# An antibody Fv against a DUF1971 protein from Methylibium

The surface this antibody covers on the DUF1971 domain-containing protein from *Methylibium* sp. is assembled from strands, loops and a short stretch of helix. It mixes exposed backbone, charged side chains and nonpolar patches. All structures and binding outcomes described here come from prediction, and none has been measured.

Target sequence: MKRSSASEPSHSTPVFDQATLPAALRRERRTEPGVWGVIRMLEAQVQLSFMDPPQTKILSRGSPGLLLPDQPHLVEPIGAMRMQVEFYERLPKA

Starting Fv: VH: EVQLEESGGGLVTPGGSLRLSCAASGYKYKNARMSWVRQTPEKRLEWVAFIRGSGNKKSYPDTVKGRFTISRDDAKNTLYLQMSSLQSEDTAMYYCTRRDPIDKMYWGRGTTLTVSS VL: QAVVTQESALTTSPGETVTLTCRSSTGAITDSNYINWVQEKPDHLFTGLIGALLYRQAGVPVRFSGSLIGGKAALTITGAQTEDEAIYFCALYYNYRWVFGGGTKLTVL

HC and LC mark the antibody's heavy and light chains, each numbered sequentially. Residues without a chain label belong to the target. Each step mutates the running best and is compared with it.

## Step 1: LC Y55D

The binder with LC Y55D is predicted to be a much weaker hit than the starting design. In CDR-L2, the tyrosine lies against P14, F16 and P22, a nonpolar patch well suited to an aromatic ring. With aspartate, no reliable binding pose emerges, probably because a small charged group covers these rings poorly and is costly to strip of water. The tyrosine stays.

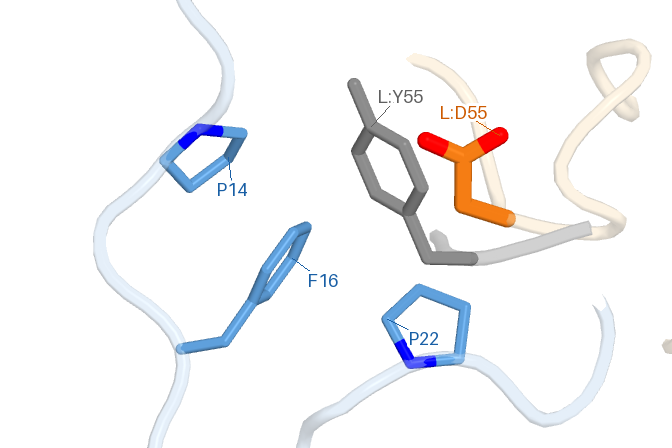
LC Y55D beside P14, F16 and P22, with the old side chain gray, the new one orange and target residues blue, as in all close-ups. Each close-up shows one of several predicted models, with close polar atoms joined by dashes; the text follows the consensus of the predictions, so the two can differ.

## Step 2: HC R52K

If the binder acquires HC R52K, the complex is expected to be more stable. The CDR-H2 arginine packs against G34, hydrogen-bonds to its backbone and forms a salt bridge with E89. Lysine keeps only the hydrogen bond. HC R33 also reaches the G34 backbone, while HC I102 loses contact with T13. The slimmer lysine may leave its neighbor more room, though the contacts do not clearly explain the gain. The mutation is carried forward.

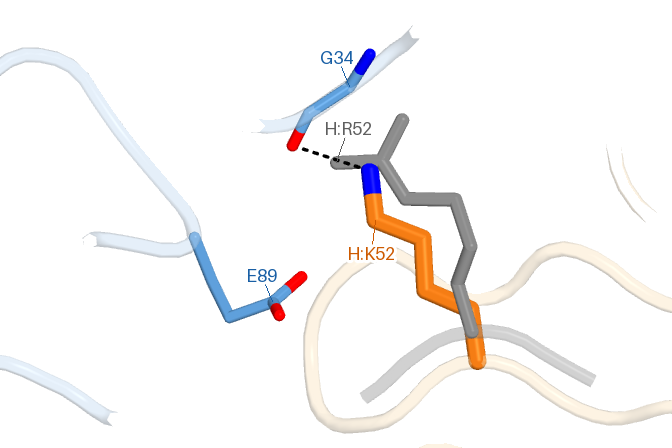
HC R52K with G34 and E89.

## Step 3: HC P101Q

HC P101Q sends predicted affinity sharply down. This CDR-H3 proline rests on V35 and F87, and the glutamine variant cannot be placed on the target with confidence. Proline offers a compact nonpolar ring and restrains the loop, and a flexible polar side chain plausibly gives up both advantages. The proline is retained.

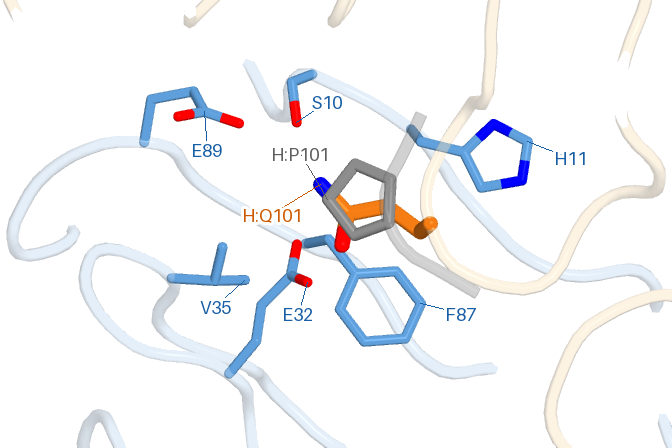
HC P101Q among S10, H11, E32, V35, F87 and E89.

## Step 4: HC N31L + HC S54D

Checked in silico, HC N31L + HC S54D looks like an upgrade. In CDR-H1, leucine packs against S10 as asparagine did. In CDR-H2, the serine only grazed R90, whereas aspartate packs against it and forms a salt bridge, despite lying near the like-charged E89.

HC K52 gains G34 packing and a hydrogen bond to the E89 backbone, and HC R33 packs against E89. Hydrogen bonds from HC K28 to P9 and HC R33 to G34 disappear. The new charge pair is a plausible benefit, but neither mutation is tested alone. Both join the running best.

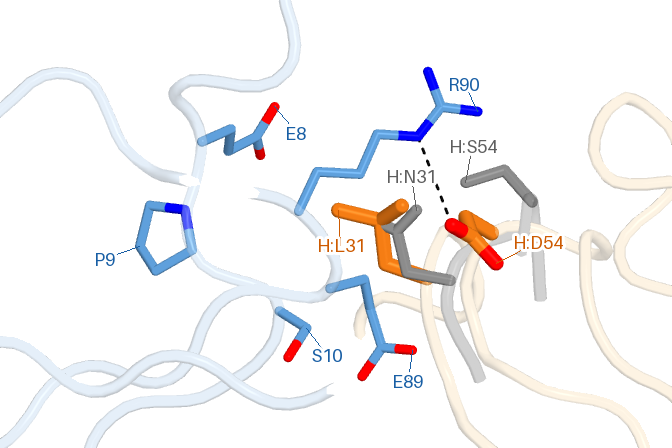
HC N31L + HC S54D with E8, P9, S10, E89 and R90.

## Step 5: HC P101Q

On this updated background, HC P101Q gives a weaker predicted hit than the running best. Glutamine now has a defined pose, touching H11 and F87 but giving up proline's contact with V35. HC R33 also loses its hydrogen bond to the P33 backbone and its packing against E89. Both backgrounds suggest that proline fits this nonpolar spot better, and it stays.

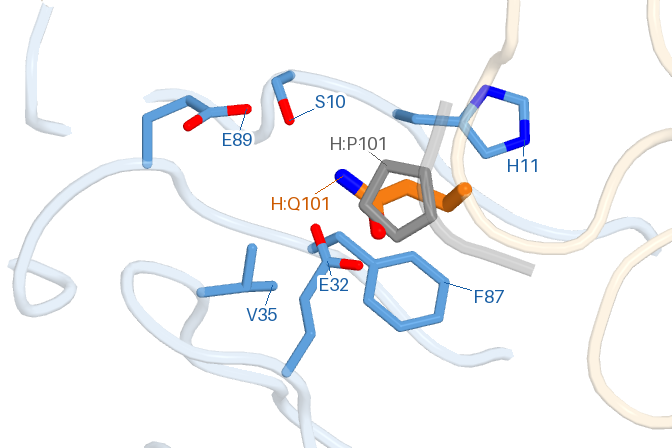
HC P101Q in the updated design, with S10, H11, E32, V35, F87 and E89.

## Step 6: LC L54K

With LC L54K, the modelled complex becomes far less stable. The CDR-L2 leucine only brushes R27, yet its replacement leaves no trustworthy pose. Lysine may bring a repelling positive charge toward that arginine, or disturb the loop that presents LC L53 and LC Y55. The mutation is dropped.

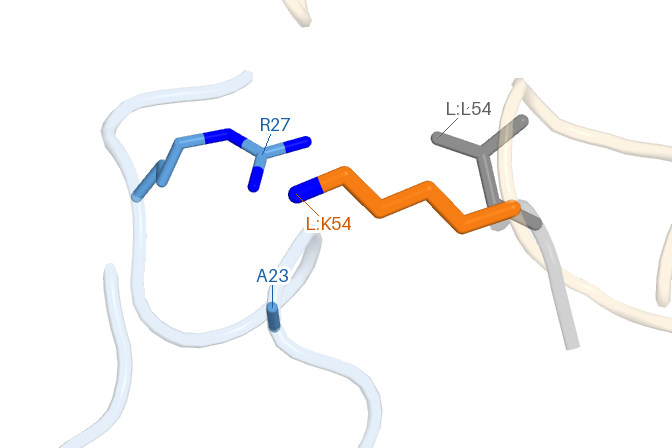
LC L54K laid onto the earlier design's pose, near A23 and R27.

## Step 7: HC D100E + LC N95L

Predicted affinity falls with HC D100E + LC N95L. In CDR-H3, aspartate packs against H11, while the longer glutamate also hydrogen-bonds to it and reaches S10. In CDR-L3, leucine packs against P33, which asparagine scarcely touched. Further contacts appear, including hydrogen bonds from HC Y29 to S12 and LC S32 to the R30 backbone. These additions do not explain the decline, which cannot be assigned to either mutation. Neither is kept.

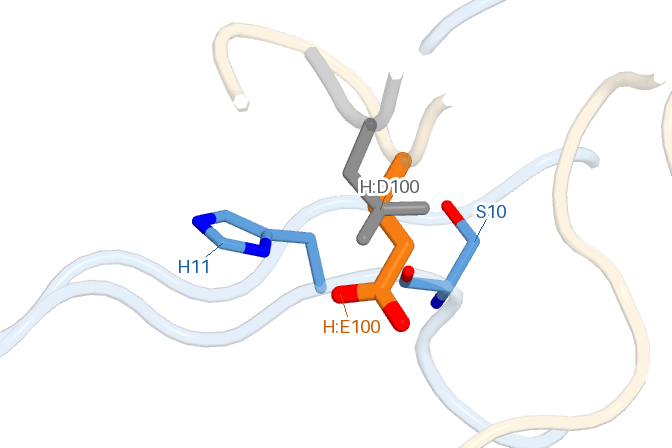
HC D100E with S10 and H11.

## Step 8: LC S32W + LC Y34D

In silico, LC S32W + LC Y34D looks like a large downgrade. In CDR-L1, the serine lightly touches R30, while the tyrosine hydrogen-bonds to the R30 backbone and packs against E32. The variant has no dependable pose. Tryptophan may crowd the target strand, and aspartate would replace the ring with a negative charge near E32. Either could be responsible, and both are discarded.

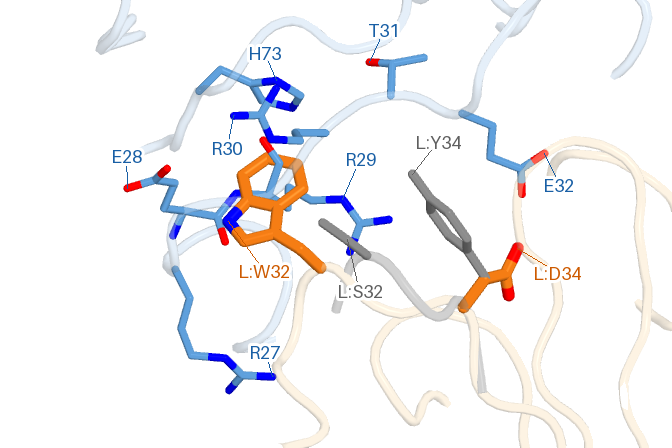
LC S32W + LC Y34D laid onto the earlier design's pose, beside R27 through E32 and H73.

## Step 9: HC D100N

The binder carrying HC D100N is computed to be a weaker hit than the running best. Asparagine preserves the packing against H11 and adds a hydrogen bond to it, and LC S32 again bonds to the R30 backbone. Since the side chain keeps its size, the loss of charge may matter, although the contacts do not show why. Step 7 kept the charge in a longer side chain and also declined, but a second mutation clouds that comparison. Aspartate remains.

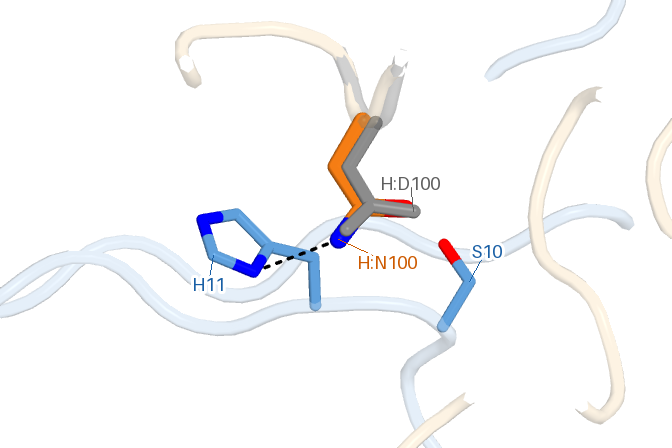
HC D100N with S10 and H11.

## Step 10: HC R33N + LC D31E

Should the binder acquire HC R33N + LC D31E, the complex is predicted to be much less stable. The CDR-H1 arginine forms salt bridges with E32 and E89 and hydrogen-bonds to the P33 backbone. The CDR-L1 aspartate pairs with R27. No convincing pose is found after the change. Asparagine lacks arginine's reach and charge, while glutamate keeps aspartate's charge at a greater length. The heavy-chain change seems more disruptive, but the pair does not isolate it. Both are set aside.

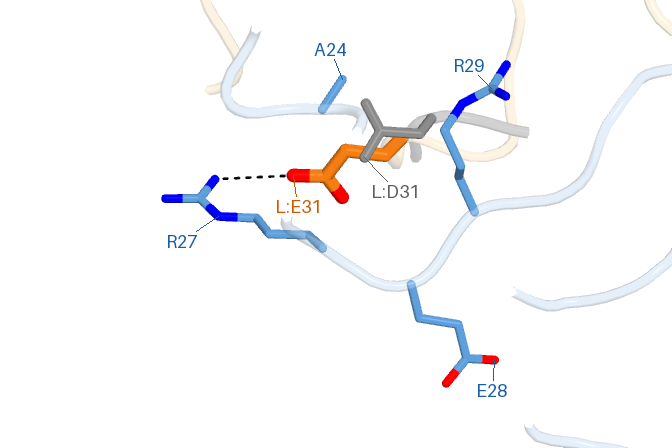
LC D31E with A24, R27, E28 and R29.

## Step 11: HC G53S

HC G53S lowers the predicted affinity. The CDR-H2 glycine hydrogen-bonds to E89 through its own backbone. Serine trades that bond for packing, and HC R33 stops packing against E89. Even a small side chain may hinder the loop's close approach, so glycine is retained.

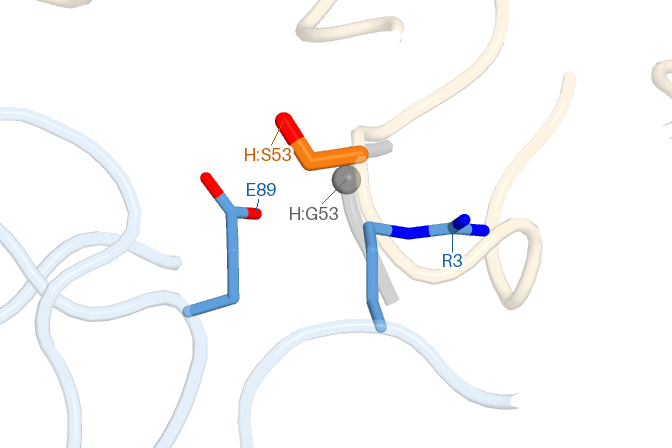
HC G53S with R3 and E89.

## Step 12: LC Y93L

Evaluated computationally, LC Y93L looks like a large upgrade. The CDR-L3 tyrosine packs against E32, whereas leucine hardly reaches it. HC K28 regains its hydrogen bond to the P9 backbone and packs against S10, and HC R33 recovers its bond to the G34 backbone. HC K52 loses its G34 packing. Removing the bulky ring may let the antibody settle better on the target, an indirect effect that the local contact alone cannot explain. This variant becomes the running best.

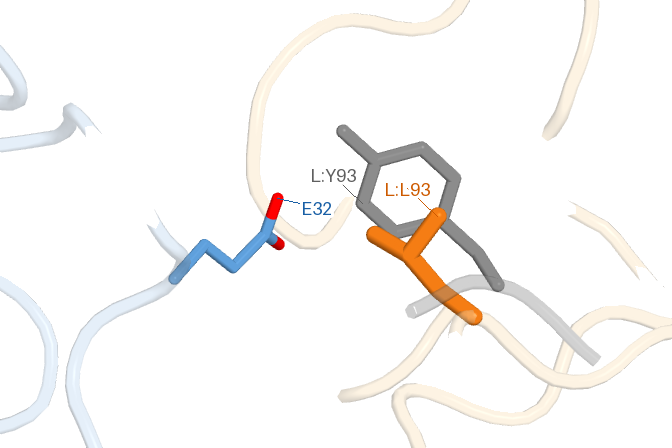
LC Y93L with E32.

## Step 13: HC R99A + HC D100A

HC R99A + HC D100A yields a weaker predicted hit. In CDR-H3, HC A99 has no steady contact in place of arginine's salt bridge with E32, and HC A100 touches S10 instead of H11. HC K28 and HC R33 lose the contacts gained in step 12, although HC G53 bonds to E89 and LC L53 reaches R29. The missing salt bridge is a likely cost, but the two mutations' effects cannot be separated. Neither is carried forward.

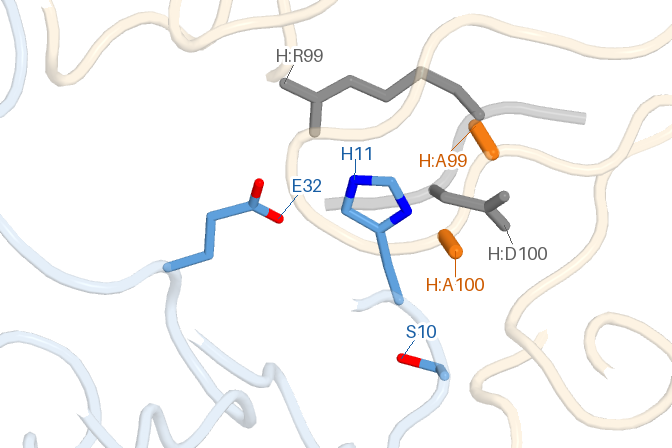
HC R99A + HC D100A with S10, H11 and E32.

## Step 14: HC D103N + LC L53I

Given HC D103N + LC L53I, the complex is expected to be far less stable. The CDR-H3 aspartate packs against and hydrogen-bonds to H11, and the CDR-L2 leucine lies on P22 and L25. Although both replacements look conservative, the pose becomes uncertain. Removing the charge could weaken the bond to histidine, and isoleucine's branch near the backbone could spoil the nonpolar fit. Which matters more is unresolved, and both original residues stay.

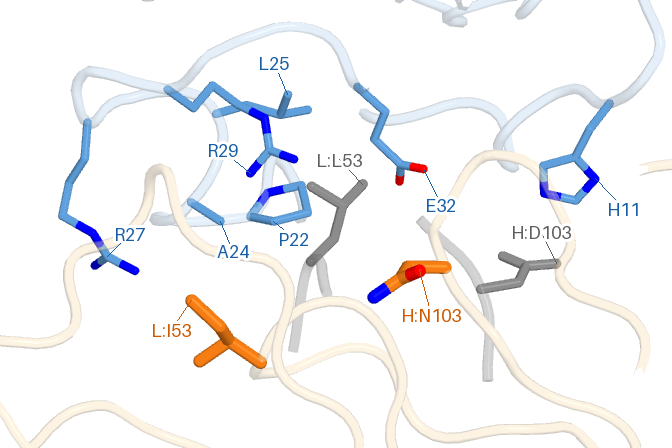
HC D103N + LC L53I laid onto the earlier design's pose, with H11, P22, A24, L25, R27, R29 and E32.

## Step 15: HC R33K

Computed affinity drops steeply with HC R33K. Arginine hydrogen-bonds to the backbones of P33 and G34, packs against E89 and forms a salt bridge with it. Lysine keeps only the salt bridge. Backbone hydrogen bonds from HC I102 to E32, LC Y34 to T31 and LC Y96 to G34 also vanish, while HC K28 gains a salt bridge with E8. Charge alone appears insufficient: arginine's broad guanidinium group can engage several partners at once, which neither lysine nor the asparagine of step 10 can match. Arginine stays.

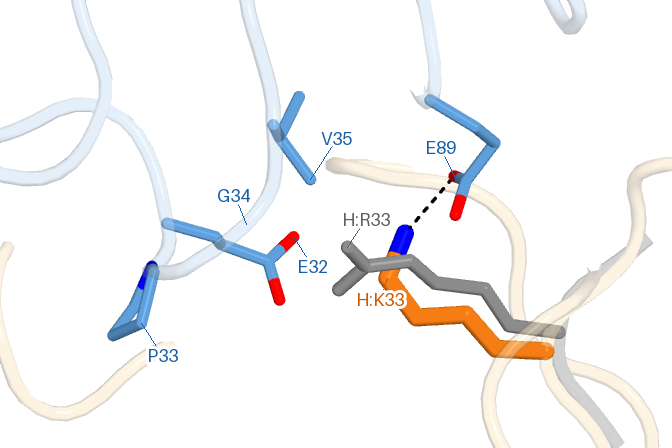
HC R33K with E32, P33, G34, V35 and E89.

## The resulting design

The best design overall comes from step 12 and carries HC N31L + HC R52K + HC S54D + LC Y93L. It is predicted to bind far better than the start, with a confidently modelled interface in which HC K52 also forms a salt bridge with E89.

Resulting Fv: VH: EVQLEESGGGLVTPGGSLRLSCAASGYKYKLARMSWVRQTPEKRLEWVAFIKGDGNKKSYPDTVKGRFTISRDDAKNTLYLQMSSLQSEDTAMYYCTRRDPIDKMYWGRGTTLTVSS VL: QAVVTQESALTTSPGETVTLTCRSSTGAITDSNYINWVQEKPDHLFTGLIGALLYRQAGVPVRFSGSLIGGKAALTITGAQTEDEAIYFCALLYNYRWVFGGGTKLTVL

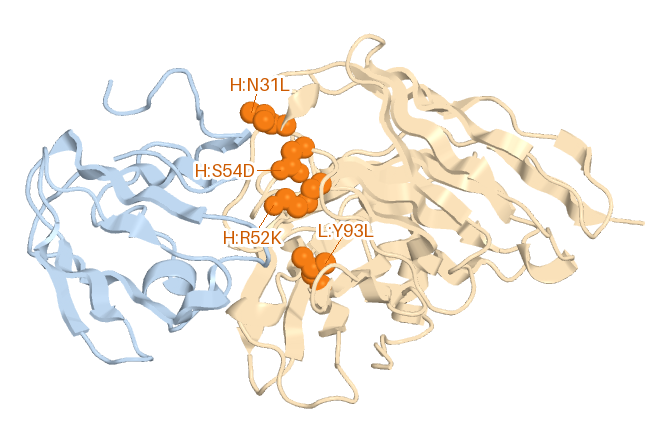
The whole final complex, with the target pale blue, the binder pale orange and side chains that differ from the start shown as orange spheres.

## What this target wants from a binder

The predictions favor hydrogen bonding to the exposed backbone from R30 to G34, supplied by HC R33, HC K52, LC Y34 and LC Y96. The two basic positions differ: HC 33 calls for arginine, while HC 52 does better with lysine. Charge pairs surround them, with HC R99 facing E32, HC D54 facing R90 and LC D31 facing R27, though none of these three is tested alone.

On the nonpolar patches, the models favor an aromatic LC Y55 over P14, F16 and P22, and a compact HC P101 against V35 and F87. The favored design also keeps LC L53 on P22 and L25, and the short acidic HC D100 and HC D103 beside H11. Less bulk is preferred in two places: glycine at HC 53, and leucine over tyrosine at LC 93.

The predictions disfavor polar or charged replacements on the nonpolar patches, lysine at LC 54 near R27, and changing LC S32 and LC Y34 together to a bulky and an acidic residue. They also caution against assuming that a conservative swap is harmless, or that added contacts will raise the predicted affinity.